The target is a lipoprotein chaperone from Sphingobacterium.

Target sequence: MKKHGWLLLLSFLLFLSGQQGYAQNDAAKALLNKVSQKYNSYKTIQASFTLAVKQANGGSHADAGTLYLDKANNKYQVSTKNQVLISDSKTQWNIMKAEQEVEVSEASNSTAEINPTNIFTFYTSGFKYALAGAEKVKGMNLSVVELSPVDSKRNYTKIKLRINKTNNQIYDTTVFDKSGNRYTYTLTSQEGNKSLPSSLFTFNKNNYKGFDIVDLR

Starting binder sequence: MLFILFIIFILRILYVPYLRRRRDDDDDEDDEERYEEALSFAYEFFSLFYGDDEDAFYEFLERRRRR

Predicted structure:
Amino acid sequence: MKKHGWLLLLSFLLFLSGQQGYAQNDAAKALLNKVSQKYNSYKTIQASFTLAVKQANGGSHADAGTLYLDKANNKYQVSTKNQVLISDSKTQWNIMKAEQEVEVSEASNSTAEINPTNIFTFYTSGFKYALAGAEKVKGMNLSVVELSPVDSKRNYTKIKLRINKTNNQIYDTTVFDKSGNRYTYTLTSQEGNKSLPSSLFTFNKNNYKGFDIVDLR
Amino acid sequence: MLFILFIIFILRILYVPYLRRRRDDDDDEDDEERYEEALSFAYEFFSLFYGDDEDAFYEFLERRRRR
């Protein structure tokens, strides 16, 4: 984690960077607050996503996955091609499918904890906001919002969000880092407040027969 | 919203210690290469969230390893 000084720099840069885009910034921030309120209202989230990384050196990386989140009980499952991470709030299972191994650890460790509350409030502060027009994608009319971090020490220069204003859901997000890499994720499906069976948040070894289980607790 | 990218970061961070153990137990050059690639990729995501700070990155990995 960066040292505590970045919070002071963030506050200072917010003060300096607000001069030219106040009216447009206000509208963009208001839209993001509505988006944040929508996601914060969900007790559960089920989503499918894709990730595309375009590296500055010409390399690329792609992934796809699903997310099941029970916010009230701090339980989750994330599944990608090669990895599944499951937590029932006490225990975490890190399943490496290609290597046929499961690592078991305590979920309440501070190092690798996913905290949905913090993640969904991420973009409501610390940025300069701009409306950047509209785009049509697959019949959806999307508003484009660009976020520039006020803290100049962030390793990214811009975040581009494309938002469906009809339902206040994010279609995709692209992060532009200072090294020239681009990280794009797209929510290919998303459902809030769907009833999720508890079996999603437990490890069932019958689904992973032959896997080596390594208990790191 | 960077939620998905943070989840991918966590997945990569959890994968690095596994590959290191495999590299240490194995003389296979492919395992060393996979470890180095995984380490580099995990650092890309780390720097996105915490800035370009190698010392902080290895400290973050060391705290995960103690578990």
């Amino acid at each position: 984690m960066k040292k505590h000084g970045w919070l002071l720099l963030l506050s200072f840069l917010l003060f300096l960077s607000g001069q030219q885009g106040y009216a447009q910034n206000d509208a963009a921030k208001a839209l993001l607050n509505k988006v944040s309120q929508k996601y914060n209202s969900y007790k559960t989230i089920q989503a499918s996503f894709t990730l595309a990384v375009k590296q500055a050196n010409g390399g690329s990386h792609a992934d796809a996955g699903t997310l099941y989140l029970d916010k009230a009980n701090n339980k989750y499952q994330v599944s990608t091609k090669n990895q599944v991470l499951i937590s029932d709030s006490k225990t975490q299972w890190n399943i490496m499918k290609a290597e046929q191994e499961v690592e078991v650890s305590e979920a309440s460790n501070s190092t690798a904890e996913i905290n949905p509350t913090n993640i969904f409030t991420f973009y409501t502060s610390g940025f300069k906001y701009a409306l950047a027009g509209a785009e049509k994608v697959k019949g959806m009319n999307l508003s484009v919002v660009e976020l520039s971090p006020v803290d100049s020490k962030r390793n990214y220069t811009k975040i581009k969000l494309r938002i469906n204003k009809t339902n206040n859901q994010i279609y995709d997000t692209t992060v532009f880092d200072k090294s020239g890499n681009r990280y794009t994720y797209t929510l290919t499906s998303q459902e809030g407040n769907k009833s999720l069976p508890s079996s999603l948040f437990t490890f069932n070894k019958n689904n992973y027969k032959g896997f080596d289980i390594v208990d790191l607790r | 919203m960077l939620f998905i990218l943070f989840i991918i970061f966590i997945l990569r961070i959890l994968y690095v210690p596994y590959l290191r153990r495999r590299r240490d137990d194995d003389d296979d050059e492919d395992d060393e290469e996979r470890y180095e690639e995984a380490l580099s990729f995990a650092y890309e995501f780390f720097s996105l969230f915490y800035g370009d700070d190698e010392d902080a990155f290895y400290e973050f990995l060391e705290r995960r390893r103690r578990r």

All structures and outcomes described here are computational predictions, evaluated at the binding interface rather than measured.

Round 1 introduces I10Q+F41L, and predicted binding is stronger. In the binder's first helix, Gln10 keeps the contact that isoleucine makes with target Ala112 and adds a hydrogen bond to the backbone of target Glu113. In the second helix, Leu41 only grazes target His61, against which phenylalanine rests. An amide plausibly suits the exposed loop backbone, but neither edit is tested alone. Both enter the parent sequence.

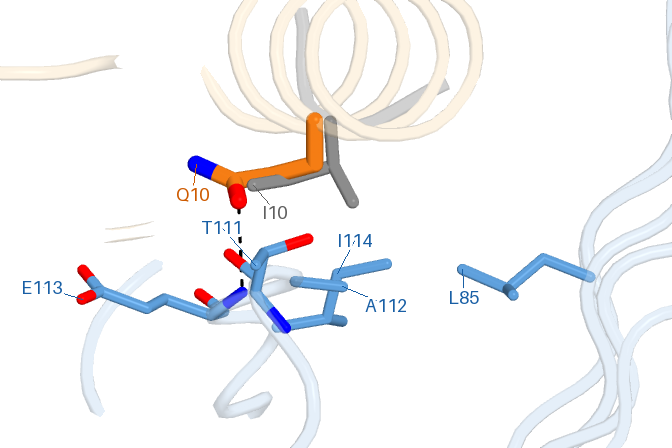
I10Q beside target Ala112 and Glu113, with the old side chain in gray, the new one in orange and target residues in blue. In every panel, a dashed line is a polar contact in that particular model; the text follows the consensus of the predictions, so the two can differ.

With L5A+R21N, round 2 is predicted to bind more weakly. In the parent sequence, binder Leu5 lies against target Val175, Tyr183 and Tyr185, and binder Arg21 forms a salt bridge with target Glu103. The variant cannot be placed reliably, so its contacts are unknown. Reduced hydrophobic bulk and the lost charge are both plausible causes, and the edits are dropped.

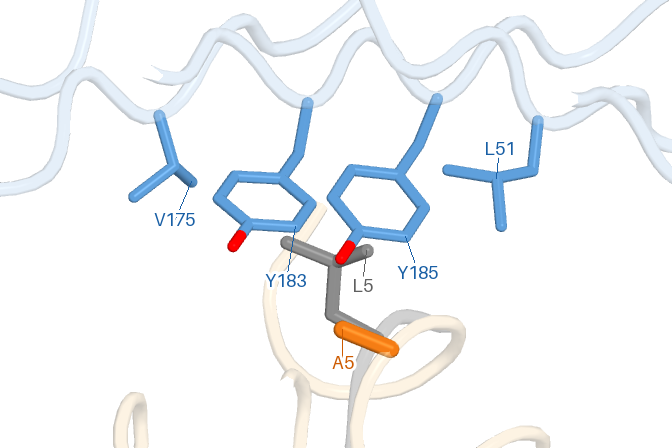
L5A with target Leu51, Val175, Tyr183 and Tyr185.

Round 3 tests L48R+R64K, for which predicted binding is much weaker. Binder Leu48, in the second helix, normally sits against target Tyr156 and Tyr183. Binder Arg64, in the third, hydrogen-bonds to the backbone of target Thr111 and pairs with target Glu113. No dependable binding mode emerges. Lysine preserves the charge at position 64, so replacing a hydrophobic contact with a charged group at 48 is the likelier cost. Neither edit is kept.

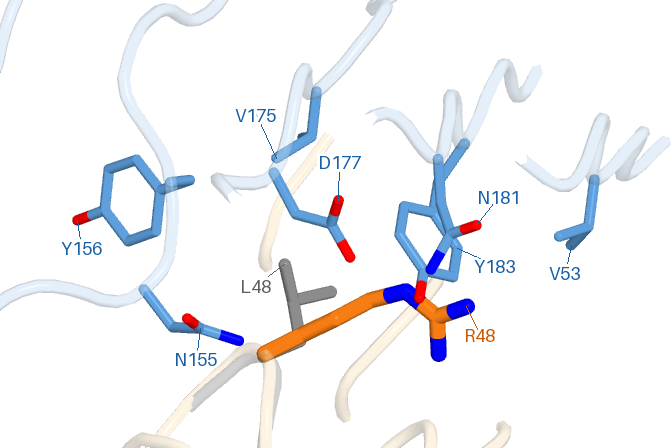
L48R laid onto the parent's pose, near target Tyr156, Asp177 and Tyr183.

The round 4 variant, Q10E+L11N, is predicted to bind much more weakly and is discarded. In the parent, binder Leu11 contacts target Val78, Gln83 and Leu85, with a backbone hydrogen bond to Gln83. The variant's position is uncertain, but asparagine is probably too polar for this patch. Glutamate at binder position 10 also cannot normally donate a side-chain hydrogen bond, and its charge may repel target Glu113.

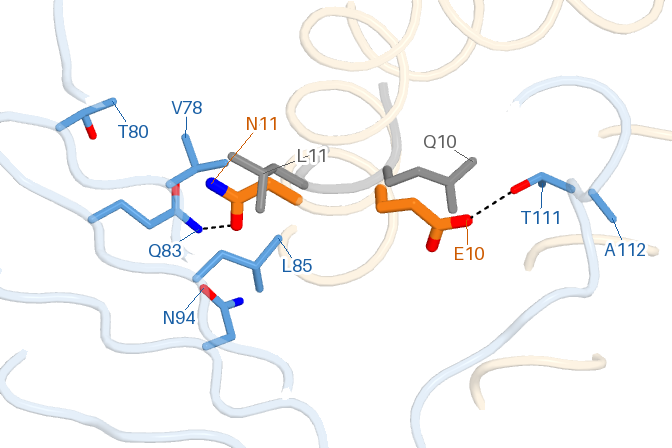
Q10E+L11N with target Val78, Gln83, Leu85 and Ala112.

In round 5, L11F+Y18S makes predicted binding weaker. The parent's Tyr18 lies along target Met96, Glu99, Glu101 and Glu103 and hydrogen-bonds to Glu101, a reach that serine is unlikely to match. Phenylalanine keeps binder position 11 hydrophobic, but its rigid ring may fit poorly by target Val78 and Leu85. Without a trustworthy pose, these explanations remain tentative. The parent sequence stands.

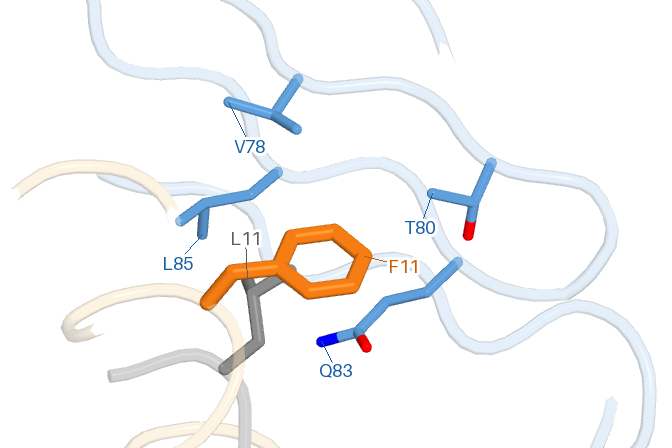
L11F with target Val78, Thr80, Gln83 and Leu85.

Round 6 combines R34H+R64I, and predicted binding is much weaker. Binder Arg34, in the second helix, forms a salt bridge with target Glu99 in the parent, as binder Arg64 does with target Glu113. Histidine is shorter and mostly neutral, and isoleucine is nonpolar, so both pairings are presumably lost. The modelled complex is too uncertain to confirm this, and neither edit goes forward.

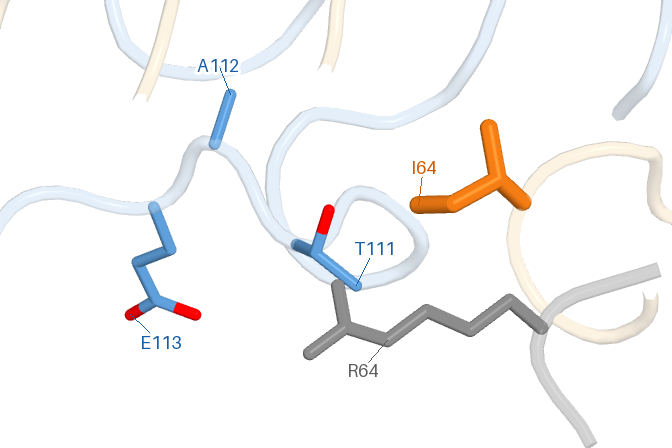
R64I with target Thr111, Ala112 and Glu113.

L11Y+R64T, in round 7, is predicted to bind more weakly and is set aside. The edits put a large ring at the binder position facing target Val78, Gln83 and Leu85, and remove the binder's charged partner for target Glu113. Again the binder has no reliable placement. The outcome is consistent with a poor fit for rings at position 11, although each aromatic variant carries a second edit that could be responsible.

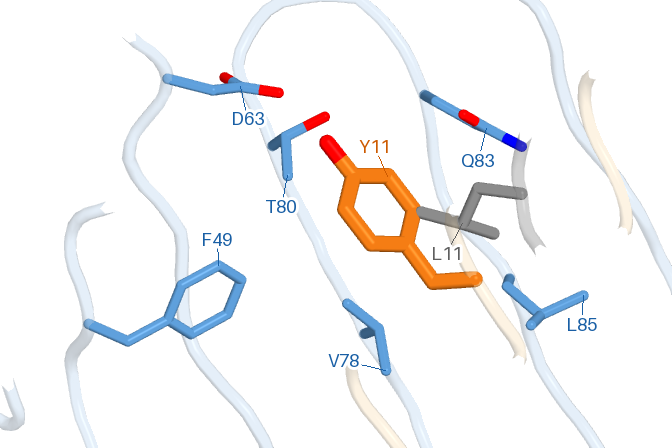
L11Y with target Val78, Thr80, Gln83 and Leu85.

Round 8 makes the single edit L11M, and the binder is predicted to bind more tightly. Like leucine, binder Met11 contacts target Val78, Gln83 and Leu85 and keeps the backbone hydrogen bond to Gln83. The pose shifts, however: binder Phe3 leaves target Leu67 for Tyr76 and Pro116, and binder Ile4 takes over from binder Ile7 against Leu67. A flexible, unbranched hydrophobic side chain may let the helix settle better than the other residues tried here. L11M joins the parent sequence.

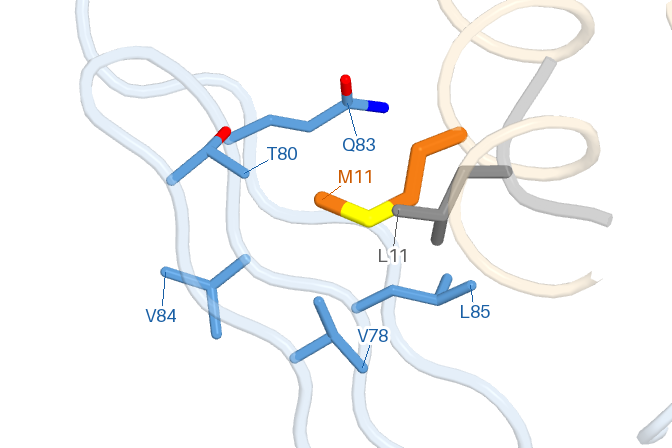
L11M with target Val78, Thr80, Gln83, Val84 and Leu85.

For R12V, tested alone in round 9, predicted binding is stronger. Binder Arg12 has a salt bridge with target Asp63 in the current parent, whereas Val12 makes no consistent target contact, so the local contacts do not explain the gain. Elsewhere, binder Met1 acquires a backbone hydrogen bond with target Ile119, binder Phe6 meets target Ile114, and the backbone of binder Leu48 bonds to target Asn155. Better seating overall may outweigh the lost ion pair. The edit is retained.

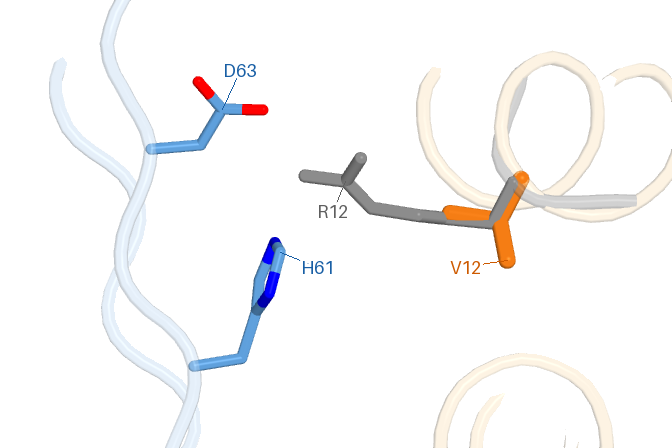
R12V with target His61 and Asp63.

Round 10 applies Y18R+E44A, and the result is predicted to bind more tightly. Binder Arg18 still lies along target Met96, Glu99 and Glu101, but replaces tyrosine's hydrogen bonds to target Glu101 and Glu103 with salt bridges. Binder Ala44 gives up a hydrogen bond to target Asn181, removes a negative charge close to target Asp177, and fits against target Tyr183. Both edits appear to improve charge complementarity, though their shares cannot be separated. Both are carried forward.

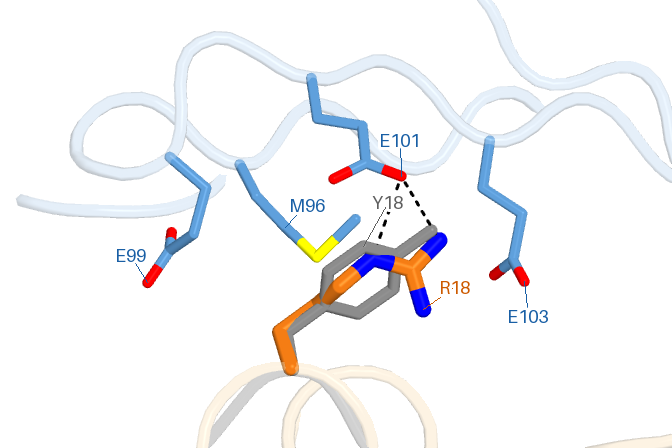
Y18R with target Met96, Glu99, Glu101 and Glu103.

In round 11, I7V+L14A leaves predicted binding essentially unchanged. Binder Val7 keeps isoleucine's contacts with target Tyr76 and Val78 and also touches target Leu85. Binder Ala14 meets target Met96, where leucine meets target Asn94. With these first-helix side chains shortened, the contacts seem to rearrange without net benefit, and the parent sequence stays as it is.

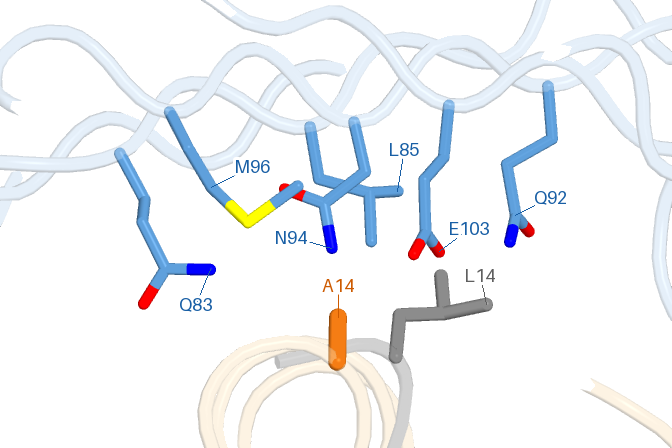
L14A with target Leu85, Gln92, Asn94 and Met96.

Round 12 tests I7V alone, and predicted binding is about the same. Valine contacts target Tyr76 and Val78 just as isoleucine does. Either branched hydrophobic residue appears adequate here, which suggests that L14A is also close to neutral in the previous round. The parent keeps Ile7.

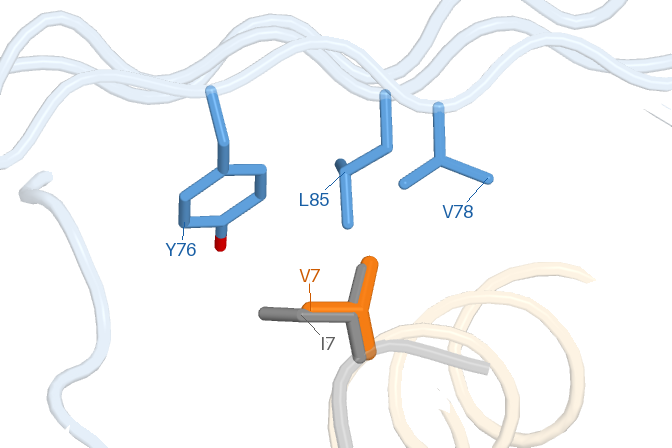
I7V with target Tyr76, Val78 and Leu85.

With A44P+R64Y in round 13, predicted binding is weaker. Binder Pro44 retains alanine's interactions with target Tyr183 and adds contact with target Gln55. Binder position 64, no longer engaged in this parent, has no lasting target contact as tyrosine either. Binder Ser40 loses a hydrogen bond to target Gln55, and binder Arg18 loses its salt bridge with target Glu103. Proline may strain the second helix, although its effect is not isolated. The pair is dropped.

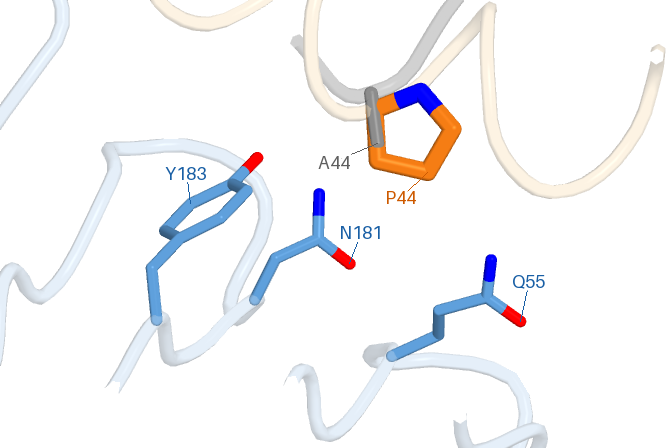
A44P with target Gln55, Asn181 and Tyr183.

The round 14 edit, I4L, has no clear effect on predicted binding. Near the start of the first helix, binder Leu4 stays against target Tyr185 but exchanges target Leu67 for Phe49 and Val78. This hydrophobic site apparently accepts either isomer, and Ile4 remains in the parent sequence.

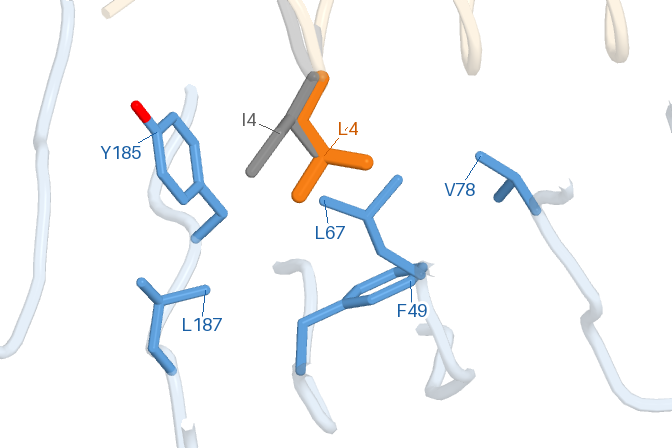
I4L with target Phe49, Leu67, Val78 and Tyr185.

Round 15 pairs L14P+L48Q, and the variant is predicted to bind more weakly. Binder Gln48 keeps the backbone hydrogen bond to target Asn155 but loses leucine's contacts with target Tyr156 and Tyr183. Together with the arginine variant, this suggests that the site prefers a nonpolar side chain. Binder Pro14 trades target Asn94 for Met96 and Glu103 and may also disrupt the first helix. Neither edit is adopted.

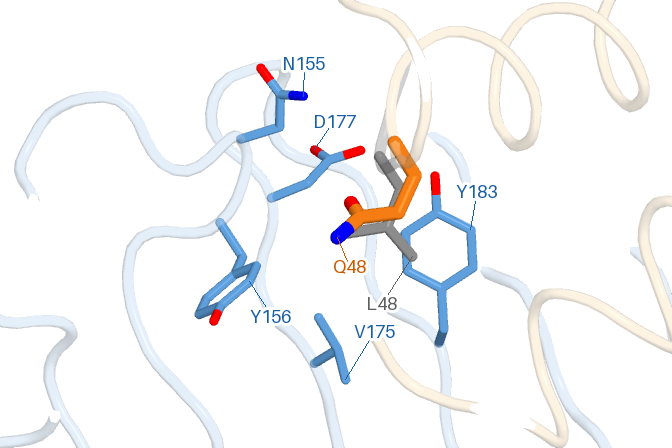
L48Q with target Asn155, Tyr156 and Tyr183.

In round 16, L14A+L61V gives about the same predicted binding as the parent. Binder Ala14 again touches target Met96 instead of Asn94. Binder position 61, in the third helix, has no persistent target contact as leucine or valine. Neither position appears to depend on leucine's bulk, and the edits are not carried forward.

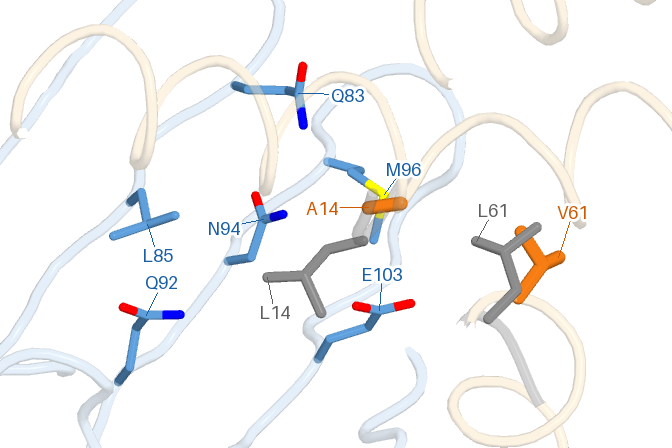
L14A+L61V, drawn with target Leu85, Gln92, Asn94 and Met96.

The best design overall is the round 10 sequence, carrying I10Q+L11M+R12V+Y18R+F41L+E44A. It has a confidently modelled interface and is predicted to bind much more tightly than the starting binder.

Final binder sequence: MLFILFIIFQMVILYVPRLRRRRDDDDDEDDEERYEEALSLAYAFFSLFYGDDEDAFYEFLERRRRR

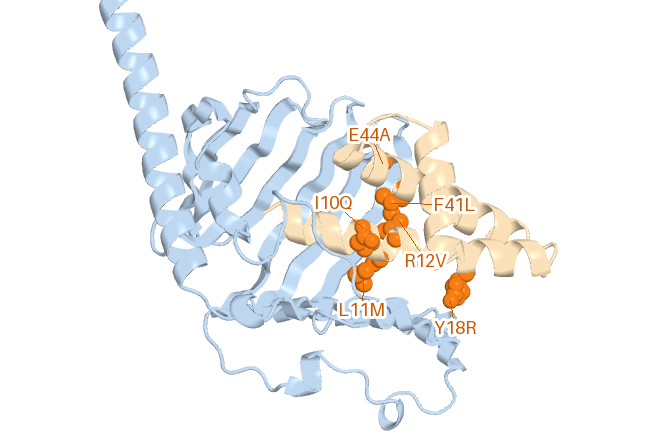
The final complex, with the target in pale blue, the binder in pale orange and side chains that differ from the start as orange spheres.

The predictions favor a binder whose first helix begins with a hydrophobic run. Binder residues 1 to 8 cover target residues including Phe49, Leu51, Tyr76, Val78, Ile114, Ile119, Phe122, Val175 and Tyr185, although most of these binder positions are untested. Position 4 accepts isoleucine or leucine, position 7 accepts isoleucine or valine, and leucine is the safer choice at 5. At binder position 11, facing target Val78, Gln83 and Leu85, flexible methionine is preferred. Valine is favored over arginine at 12, and position 14 tolerates alanine.

Further along, the predictions favor polar and positive side chains, with binder Tyr15, Arg18, Arg21 and Arg22 meeting the acidic patch of target Glu99, Glu101 and Glu103. The second helix supplies another nonpolar surface: binder Leu41 and Phe45 against target Val53, a small uncharged residue at 44 beside target Tyr183, and Leu48 against target Tyr156 and Tyr183. On the evidence of paired edits, the models disfavor asparagine or aromatic rings at binder position 11, polar or charged residues at 48, a negative charge near target Glu113 or Asp177, and proline within either contacting helix.